Interviewer: The target is an acylphosphatase from Planctomycetaceae: MCAGSQQPDSSAEAVCLRAIFQGRVQGVGFRYRTSKLASQYPIAGYVKNLSDGTVELVAQAGSKSILDQFFDDMMLMFATNVTDVSIQKSSPDPSCSQFEIKR

The starting binder is a nanobody: QWQLVESGGGLVQAGGSLRLSCTASGFILSTFAVGWYRQTAGNEREWVAFIGLSGSTYYADSVEGRFTISRDNAKNTVYLQMNSLKPEDTAVYYCAAARRRLRNGQPEVYWGQGTPVTVSS

Predicted starting complex, target first:
């Protein structure tokens, strides 16, 4: 998993979240706009369409506060698209240094 | 009863300015990311600008440098200052507020009823 921006300095508090977005989320520019939004944050990870019509997002950062802000911005940006989201903690991957769109 | 109420729309000539307001009642707007969408007939709502909890601001490319979003938590209000208006800015402008719920599920999203803006050439 990779970052779209600089890795945070706080290694002791690094966090990773995995989210599944449901709704009108494929074929609507979701991955592109998510990647653009992610570039405004020091986060790593990826966004990927899943075969069941949902979108998977994995995002890691040096603090939960960074991820919370990013997710709140996503909810607003996709307010007309997302009907449900599930979020769970995941293990940070220290080798991930960028945010990317996966296929 | 939860509401977002937009005001400040109207008719303005190209090159002019308007200031839109979005005031929340029934909930505390400072706990949400807040922003503006706009919609023309026959099209989906288009994201315009929003302000996050941290105060970070984001703008669509088409409005960056001309529009400014700001927050006044004491008045439970968010503003959109629209300068150097162009005819293509003509739309109904909707305020929206969103946040992640503490648990999984539907995001918490509120929409206003819209305020029309017309920019004449």
């Amino acid at each position: 998993m990779c970052a779209g921006s600089q890795q945070p300095d706080s290694s002791a508090e690094a966090v990773c979240l995995r989210a599944i977005f449901q709704g009108r989320v494929q074929g609507v520019g979701f991955r592109y706009r998510t990647s653009k939004l992610a570039s405004q944050y020091p986060i790593a990870g990826y966004v990927k369409n899943l075969s069941d019509g949902t979108v998977e997002l994995v995002a890691q950062a040096g603090s939960k506060s960074i991820l919370d802000q990013f997710f709140d911005d996503m909810m607003l940006m996709f307010a007309t698209n997302v009907t449900d989201v599930s979020i769970q903690k995941s293990s940070p991957d220290p080798s991930c240094s960028q945010f990317e769109i996966k296929r | 009863q939860w509401q977002l109420v937009e005001s400040g729309g109207g008719l303005v000539q190209a090159g002019g300015s308007l200031r839109l307001s979005c005031t929340a009642s029934g909930f505390i707007l400072s706990t949400f990311a807040v922003g503006w969408y706009r919609q023309t007939a026959g099209n989906e709502r288009e994201w315009v600008a929003f302000i996050g909890l941290s105060g970070s601001t984001y703008y669509a490319d088409s409005v960056e440098g001309r529009f400014t979003i700001s927050r006044d938590n004491a008045k439970n209000t968010v503003y959109l200052q629209m300068n150097s208006l162009k005819p293509e800015d003509t739309a109904v402008y909707y305020c929206a507020a969103a946040r992640r719920r503490l648990r999984n599920g539907q995001p918490e999203v509120y929409w206003g009823q819209g305020t029309p803006v017309t920019v004449s050439s």

Where is the site?

Designer: Mostly on two target helices, one carrying Leu37 and Gln40, the other Asp68, Asp72, Asp73, Met75, Leu76 and Met77, plus a strand with Val85 and Ile87. Numbering runs sequentially along each chain, with no antibody scheme. Every structure and outcome here is computed, not measured. The starting nanobody has no reliable placement on the target.

Interviewer: In the first round, does asparagine in place of Ser56, in CDR2, weaken binding?

Designer: No, it strengthens predicted binding, and this becomes the working design. The binder now settles into a pose, with Asn56 grazing the target's Gln40 and Tyr41. A longer amide may suit those polar neighbours.

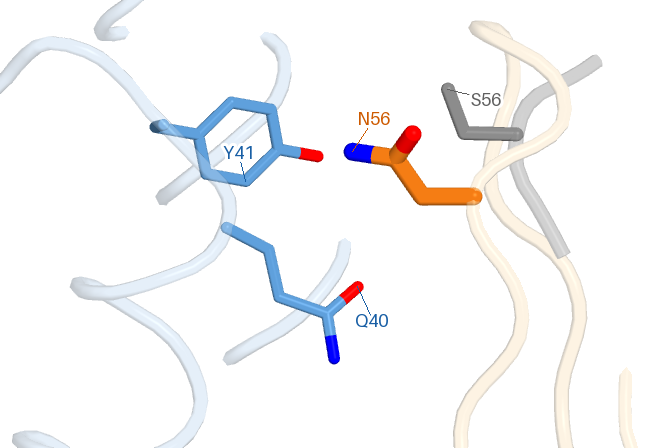
Asparagine (orange) in place of Ser56 (gray), with the target's Gln40 and Tyr41 (blue). Here and below, any dashes link polar atoms that lie close in one sampled model; a bond that most other predictions lack is treated as absent in the text.

Interviewer: Is the variant with glycine in place of Arg100, in CDR3, a worse binder than the working design?

Designer: Yes, it is predicted to be worse. Arg100 lies against the target's Asp68 and Asp72, with a salt bridge to the first and a backbone hydrogen bond to the second. With glycine the pose becomes uncertain, perhaps because the loop loses a polar anchor and gains flexibility.

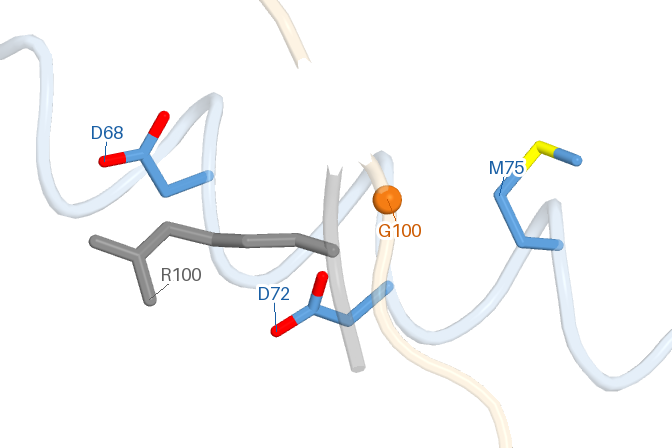
Glycine in place of Arg100, with the target's Asp68, Asp72 and Met75.

Interviewer: With lysine in place of Ala97, in CDR3, does the binder hold on any differently?

Designer: Not really, by prediction, so alanine stays. Either residue only brushes the target's Leu76. The binder's Ala33 loses its packing on Leu76, and its Arg100 loses the Asp68 salt bridge but also escapes the like charge of the target's Lys64.

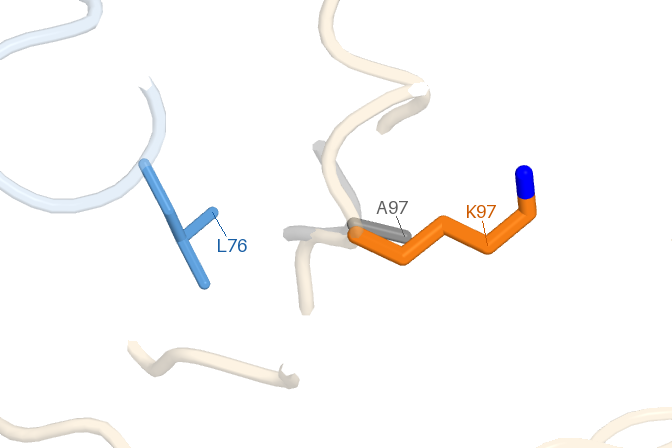
Lysine in place of Ala97, with the target's Leu76.

Interviewer: Does isoleucine in place of Leu102, also in CDR3, weaken binding?

Designer: No, predicted binding looks unaffected, and leucine stays. Leucine skims the target's Lys64, while isoleucine has no lasting contact. The binder's Arg100 leaves Lys64 and drops its Asp68 salt bridge but gains packing on the target's Met75, changes that may cancel.

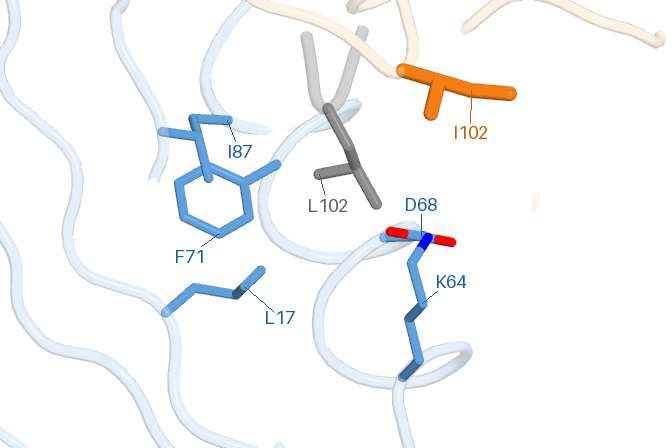
Isoleucine in place of Leu102, with the target's Lys64, Asp68, Phe71 and Ile87.

Interviewer: Is binding worse with arginine in place of Asn104, further along CDR3?

Designer: No, it is predicted to be better, and the mutation is kept. Asparagine rests on the target's Ser86 and hydrogen-bonds to the Ile87 backbone, whereas arginine only grazes Val85 and Ile87. The binder's Gly105 loses a backbone hydrogen bond to the target's Asp84, but its Arg99 and Arg100 gain packing on the target's Asp72 and Met75 respectively. The benefit may be indirect.

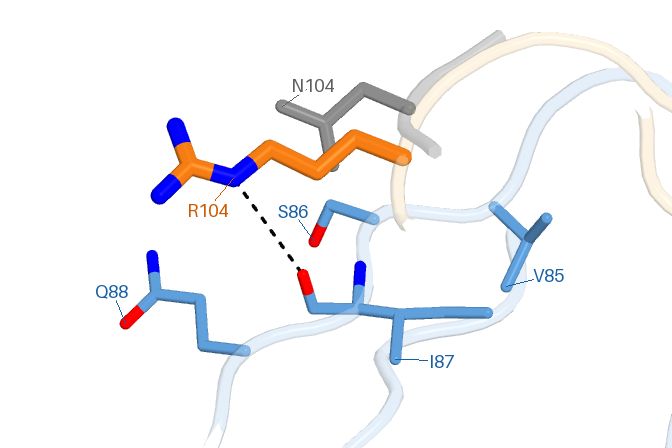
Arginine in place of Asn104, with the target's Val85, Ser86 and Ile87.

Interviewer: If we put tyrosine in place of Gly35, in CDR1, does the hold change?

Designer: Yes, the predicted hold is far weaker, so glycine stays. Gly35 just reaches the target's Leu76, and with tyrosine no dependable pose emerges. There is probably no room for a ring there.

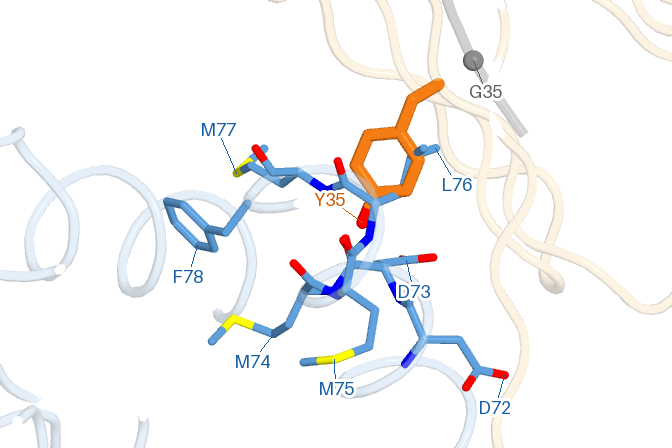
Tyrosine in place of Gly35, laid onto the earlier pose, with the target's Asp72 through Phe78.

Interviewer: Does aspartate in place of Gly52, in CDR2, weaken binding?

Designer: Yes, greatly, in the prediction. Gly52 lightly touches the target's Asp73, and the variant has no clear placement. Aspartate plausibly crowds that spot and sets one negative charge against another.

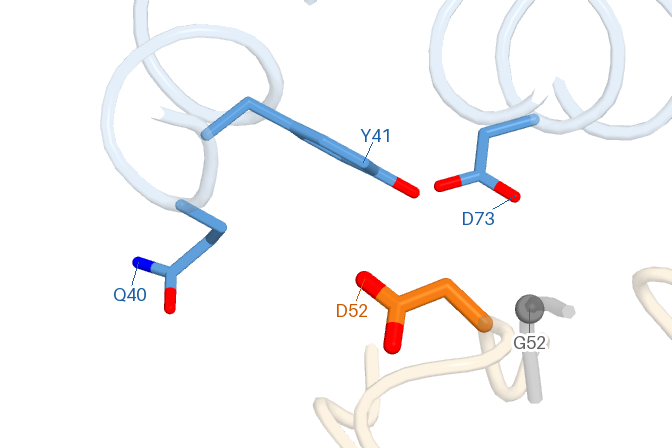
Aspartate in place of Gly52, with the target's Gln40, Tyr41 and Asp73.

Interviewer: Is the variant with tyrosine in place of Ala33, in CDR1, worse than the working design?

Designer: Yes, its computed binding is far worse. Alanine's methyl group sits against the target's Leu76, while tyrosine leaves the pose unresolved. The ring is probably too large for such a close fit.

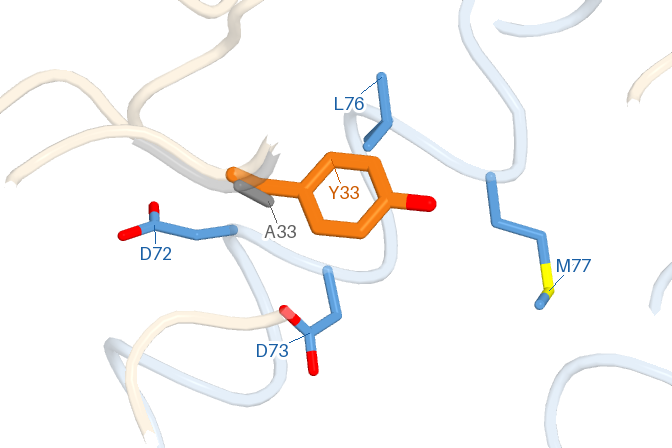
Tyrosine in place of Ala33, laid onto the earlier pose, with the target's Asp72, Asp73, Leu76 and Met77.

Interviewer: With phenylalanine in place of Arg100, does the binder hold on differently?

Designer: Yes, it is predicted to lose hold, so arginine stays. Arg100 now lies against the target's Phe71, Met75 and Ile87, alongside its Asp68 salt bridge and backbone hydrogen bond to Asp72. Phenylalanine gives no trustworthy pose. Despite the hydrophobic neighbours, the two aspartates seem to call for a polar side chain.

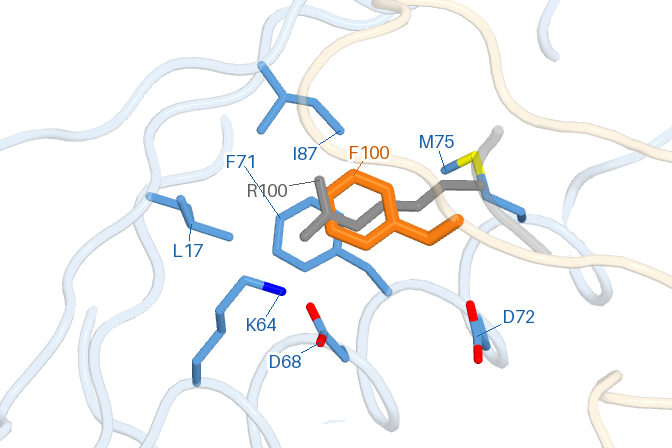
Phenylalanine in place of Arg100, with the target's Asp68, Phe71, Asp72, Met75 and Ile87.

Interviewer: Does isoleucine in place of Gly35 weaken binding?

Designer: Yes, predicted binding falls. Like glycine, isoleucine only brushes the target's Leu76, but the pose shifts. The binder's Tyr37 loses hydrogen bonds to the target backbone at Leu76, Met77 and Ala79 and bonds to Thr80 instead, while the binder's Asp61 picks up the target's Tyr32. Added bulk seems to push the binder off its seat.

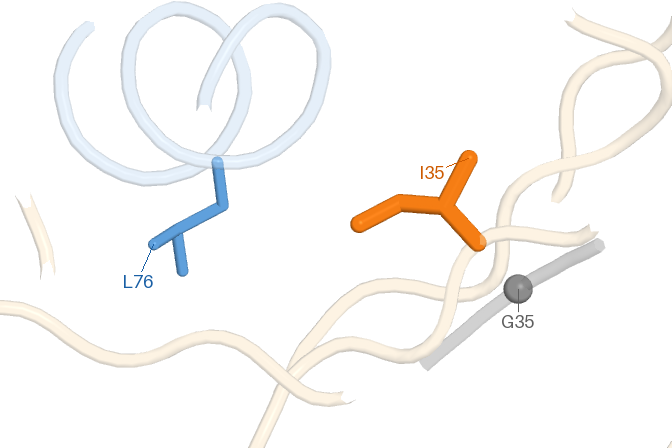
Isoleucine in place of Gly35, with the target's Leu76 and the old binder laid onto the new pose.

Interviewer: Is binding worse with asparagine in place of Arg99, in CDR3?

Designer: No, it is modelled as better, and Asn99 joins the working design. Arginine presses on the target's Asp72, whereas asparagine only skims Asp72 and Met75. The binder's Arg100 gives up its Met75 packing and gains a salt bridge to Asp72. A smaller, neutral neighbour may free it to pair with that acid.

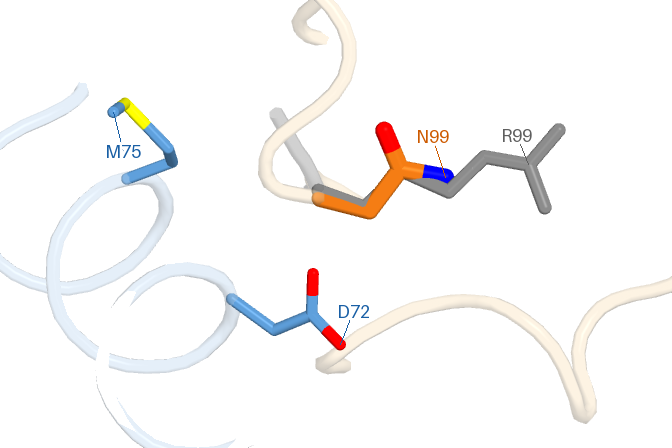
Asparagine in place of Arg99, with the target's Asp72 and Met75.

Interviewer: If we put asparagine in place of Gly105, in CDR3, does the hold change?

Designer: Yes, the predicted hold weakens, so glycine stays. Gly105 makes a backbone-to-backbone hydrogen bond with the target's Val85. Asparagine merely grazes Val85, Ser86 and Ile87, and the binder's Arg100 loses its Asp72 salt bridge. Glycine's flexibility may let the loop meet that strand.

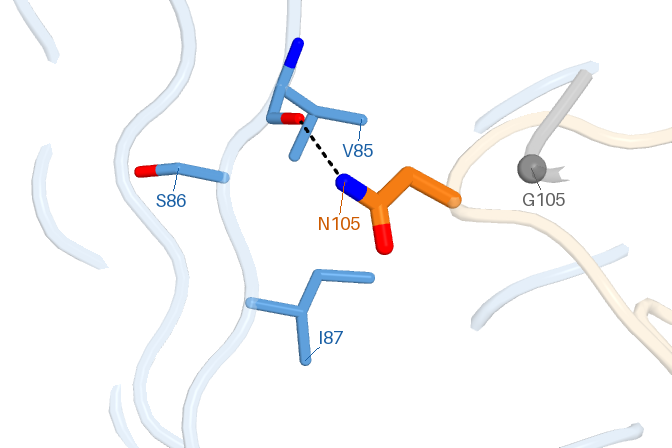
Asparagine in place of Gly105, with the target's Val85, Ser86 and Ile87 and the old binder laid onto the new pose.

Interviewer: Does tyrosine in place of Phe50, in CDR2, weaken binding?

Designer: Yes, predicted binding drops sharply. Phe50 nestles against the target's Leu37, Asp73, Leu76 and Met77, and with tyrosine the placement becomes unreliable. The only addition is a hydroxyl, which probably lacks room or is costly to bury in this largely hydrophobic patch.

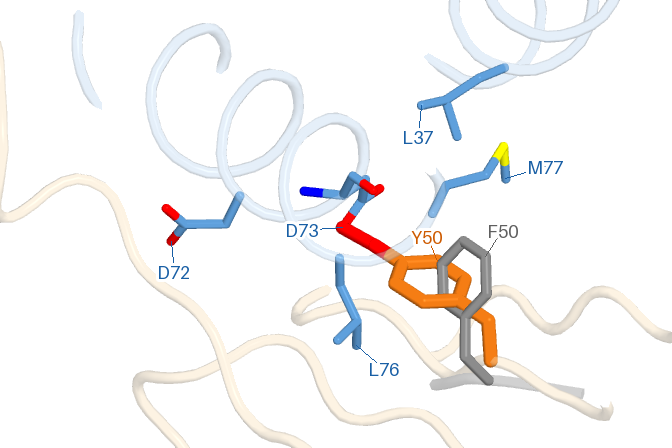
Tyrosine in place of Phe50, with the target's Leu37, Asp73, Leu76 and Met77.

Interviewer: Is the variant with leucine in place of Val34, in CDR1, a worse binder?

Designer: Yes, far worse by prediction. Both residues make only glancing contact with the target's Leu76, so the contacts don't explain it. Leucine might disturb the nanobody's own packing.

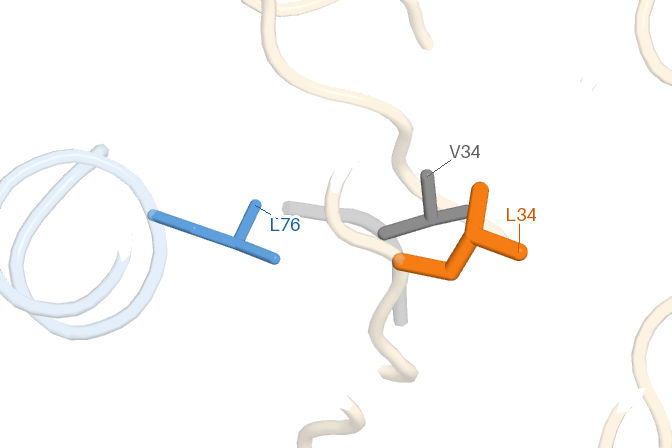
Leucine in place of Val34, with the target's Leu76.

Interviewer: With glycine in place of Tyr58, in CDR2, does the binder hold on any differently?

Designer: Yes, it is predicted to hold on far better, and the mutation is kept. Tyrosine rests on the target's Leu37 and Gln40 and hydrogen-bonds to Asp73, while glycine hardly reaches Gln40. But the binder's Phe50 now packs against Leu37, and its Ser54 and Asn56 gain hydrogen bonds to the target's Gln69 and Gln40 respectively. Removing the ring apparently lets the rest of CDR2 settle closer.

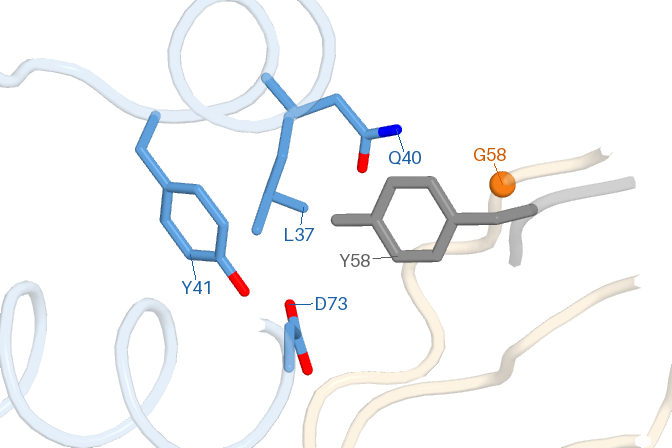
Glycine in place of Tyr58, with the target's Leu37, Gln40, Tyr41 and Asp73.

Interviewer: Does histidine in place of Arg100 weaken binding?

Designer: No, computed binding looks unchanged, and arginine stays. Histidine keeps the packing on the target's Asp68, Phe71 and Asp72 and the backbone hydrogen bond to Asp72. It trades the salt bridges for another hydrogen bond to Asp72 and avoids the like charge of the target's Lys64. Given glycine and phenylalanine, this suggests that packing with polar bonding matters more than charge.

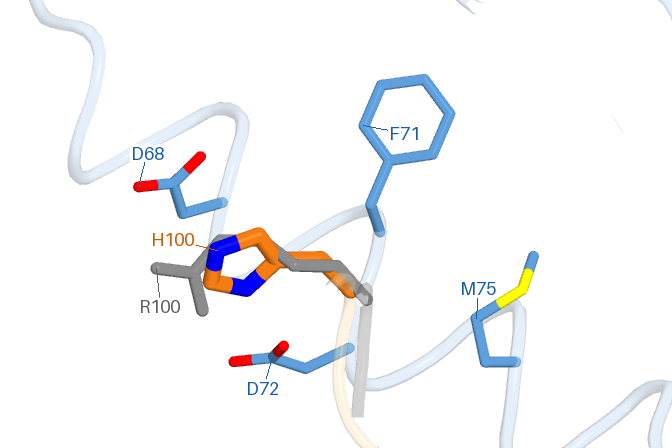
Histidine in place of Arg100, with the target's Asp68, Phe71, Asp72 and Met75.

Interviewer: Is the variant with isoleucine in place of Arg104 worse than the working design?

Designer: Yes, it is predicted to bind worse. Arg104 now just brushes the target's Asp84, and isoleucine finds no steady partner. Such sparse contacts explain little, though a loose attraction to that acid may be lost.

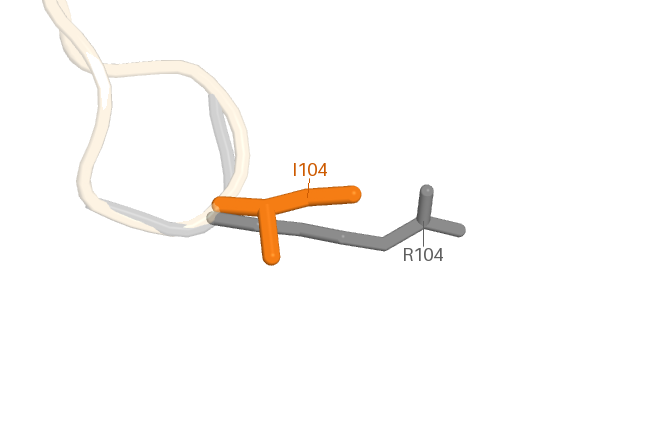
Isoleucine in place of Arg104, with no target residue close enough to draw.

Interviewer: And with serine in place of Arg104, does the hold change?

Designer: Yes, the modelled hold weakens. Serine hydrogen-bonds to the target's Ile87 backbone, and the binder's Arg101 and Leu102 gain contacts. However, its Ala33, Leu53 and Ala98 lose their packing on the target's Leu76, Asp72 and Met75 respectively. Asparagine also bonds to that backbone and also trails arginine, so that bond seems a poor trade.

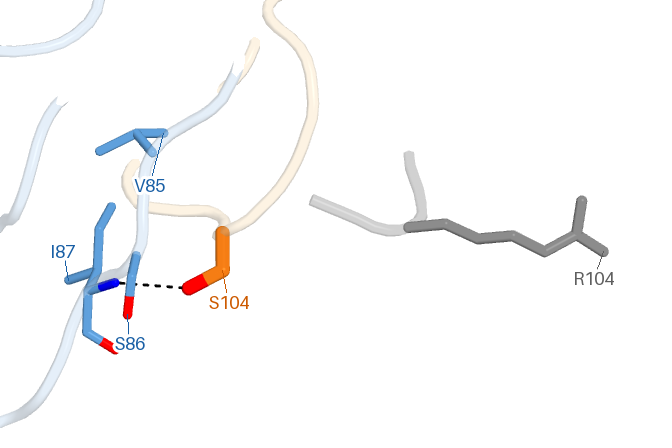
Serine in place of Arg104, with the target's Val85, Ser86 and Ile87 and the old binder laid onto the new pose.

Interviewer: Which design comes out best overall?

Designer: The one with asparagine in place of Ser56, glycine in place of Tyr58, asparagine in place of Arg99 and arginine in place of Asn104. Its predicted binding is far better than the start's, with a confidently modelled interface. Its sequence is: QWQLVESGGGLVQAGGSLRLSCTASGFILSTFAVGWYRQTAGNEREWVAFIGLSGNTGYADSVEGRFTISRDNAKNTVYLQMNSLKPEDTAVYYCAAANRRLRRGQPEVYWGQGTPVTVSS

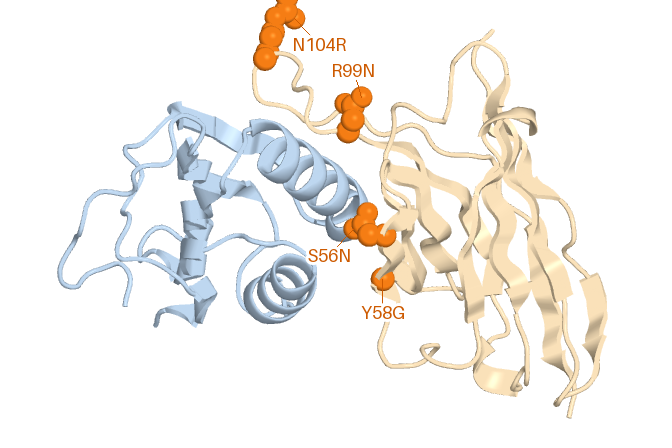
The final complex, with the target pale blue, the binder pale orange and side chains that differ from the start as orange spheres.

Interviewer: So what does this target want from a binder?

Designer: The predictions favor a close hydrophobic fit around the target's Met75, Leu76 and Met77, supplied by the binder's Ala33, Trp47, Phe50, Ala98 and Pro107, with its Tyr37 hydrogen-bonding to the target backbone. Polar contacts surround that core. The binder's Asn56 bonds to the target's Gln40, Tyr41 and Asp73, and its framework acids form salt bridges with the target's Arg24 and Lys36.

In the binder's CDR3, they favor a sizeable polar residue at 100, arginine or histidine, facing the target's Asp68 and Asp72. They also prefer asparagine at 99, arginine at 104 and glycine at 105, where the backbone meets the target strand.

They favor keeping binder positions 33, 35, 52 and 58 small, and disfavor an acid at 52, a hydroxyl on Phe50 and leucine at 34. As Tyr58 suggests, even a side chain with good contacts of its own can cost predicted binding if it keeps its neighbours from making theirs.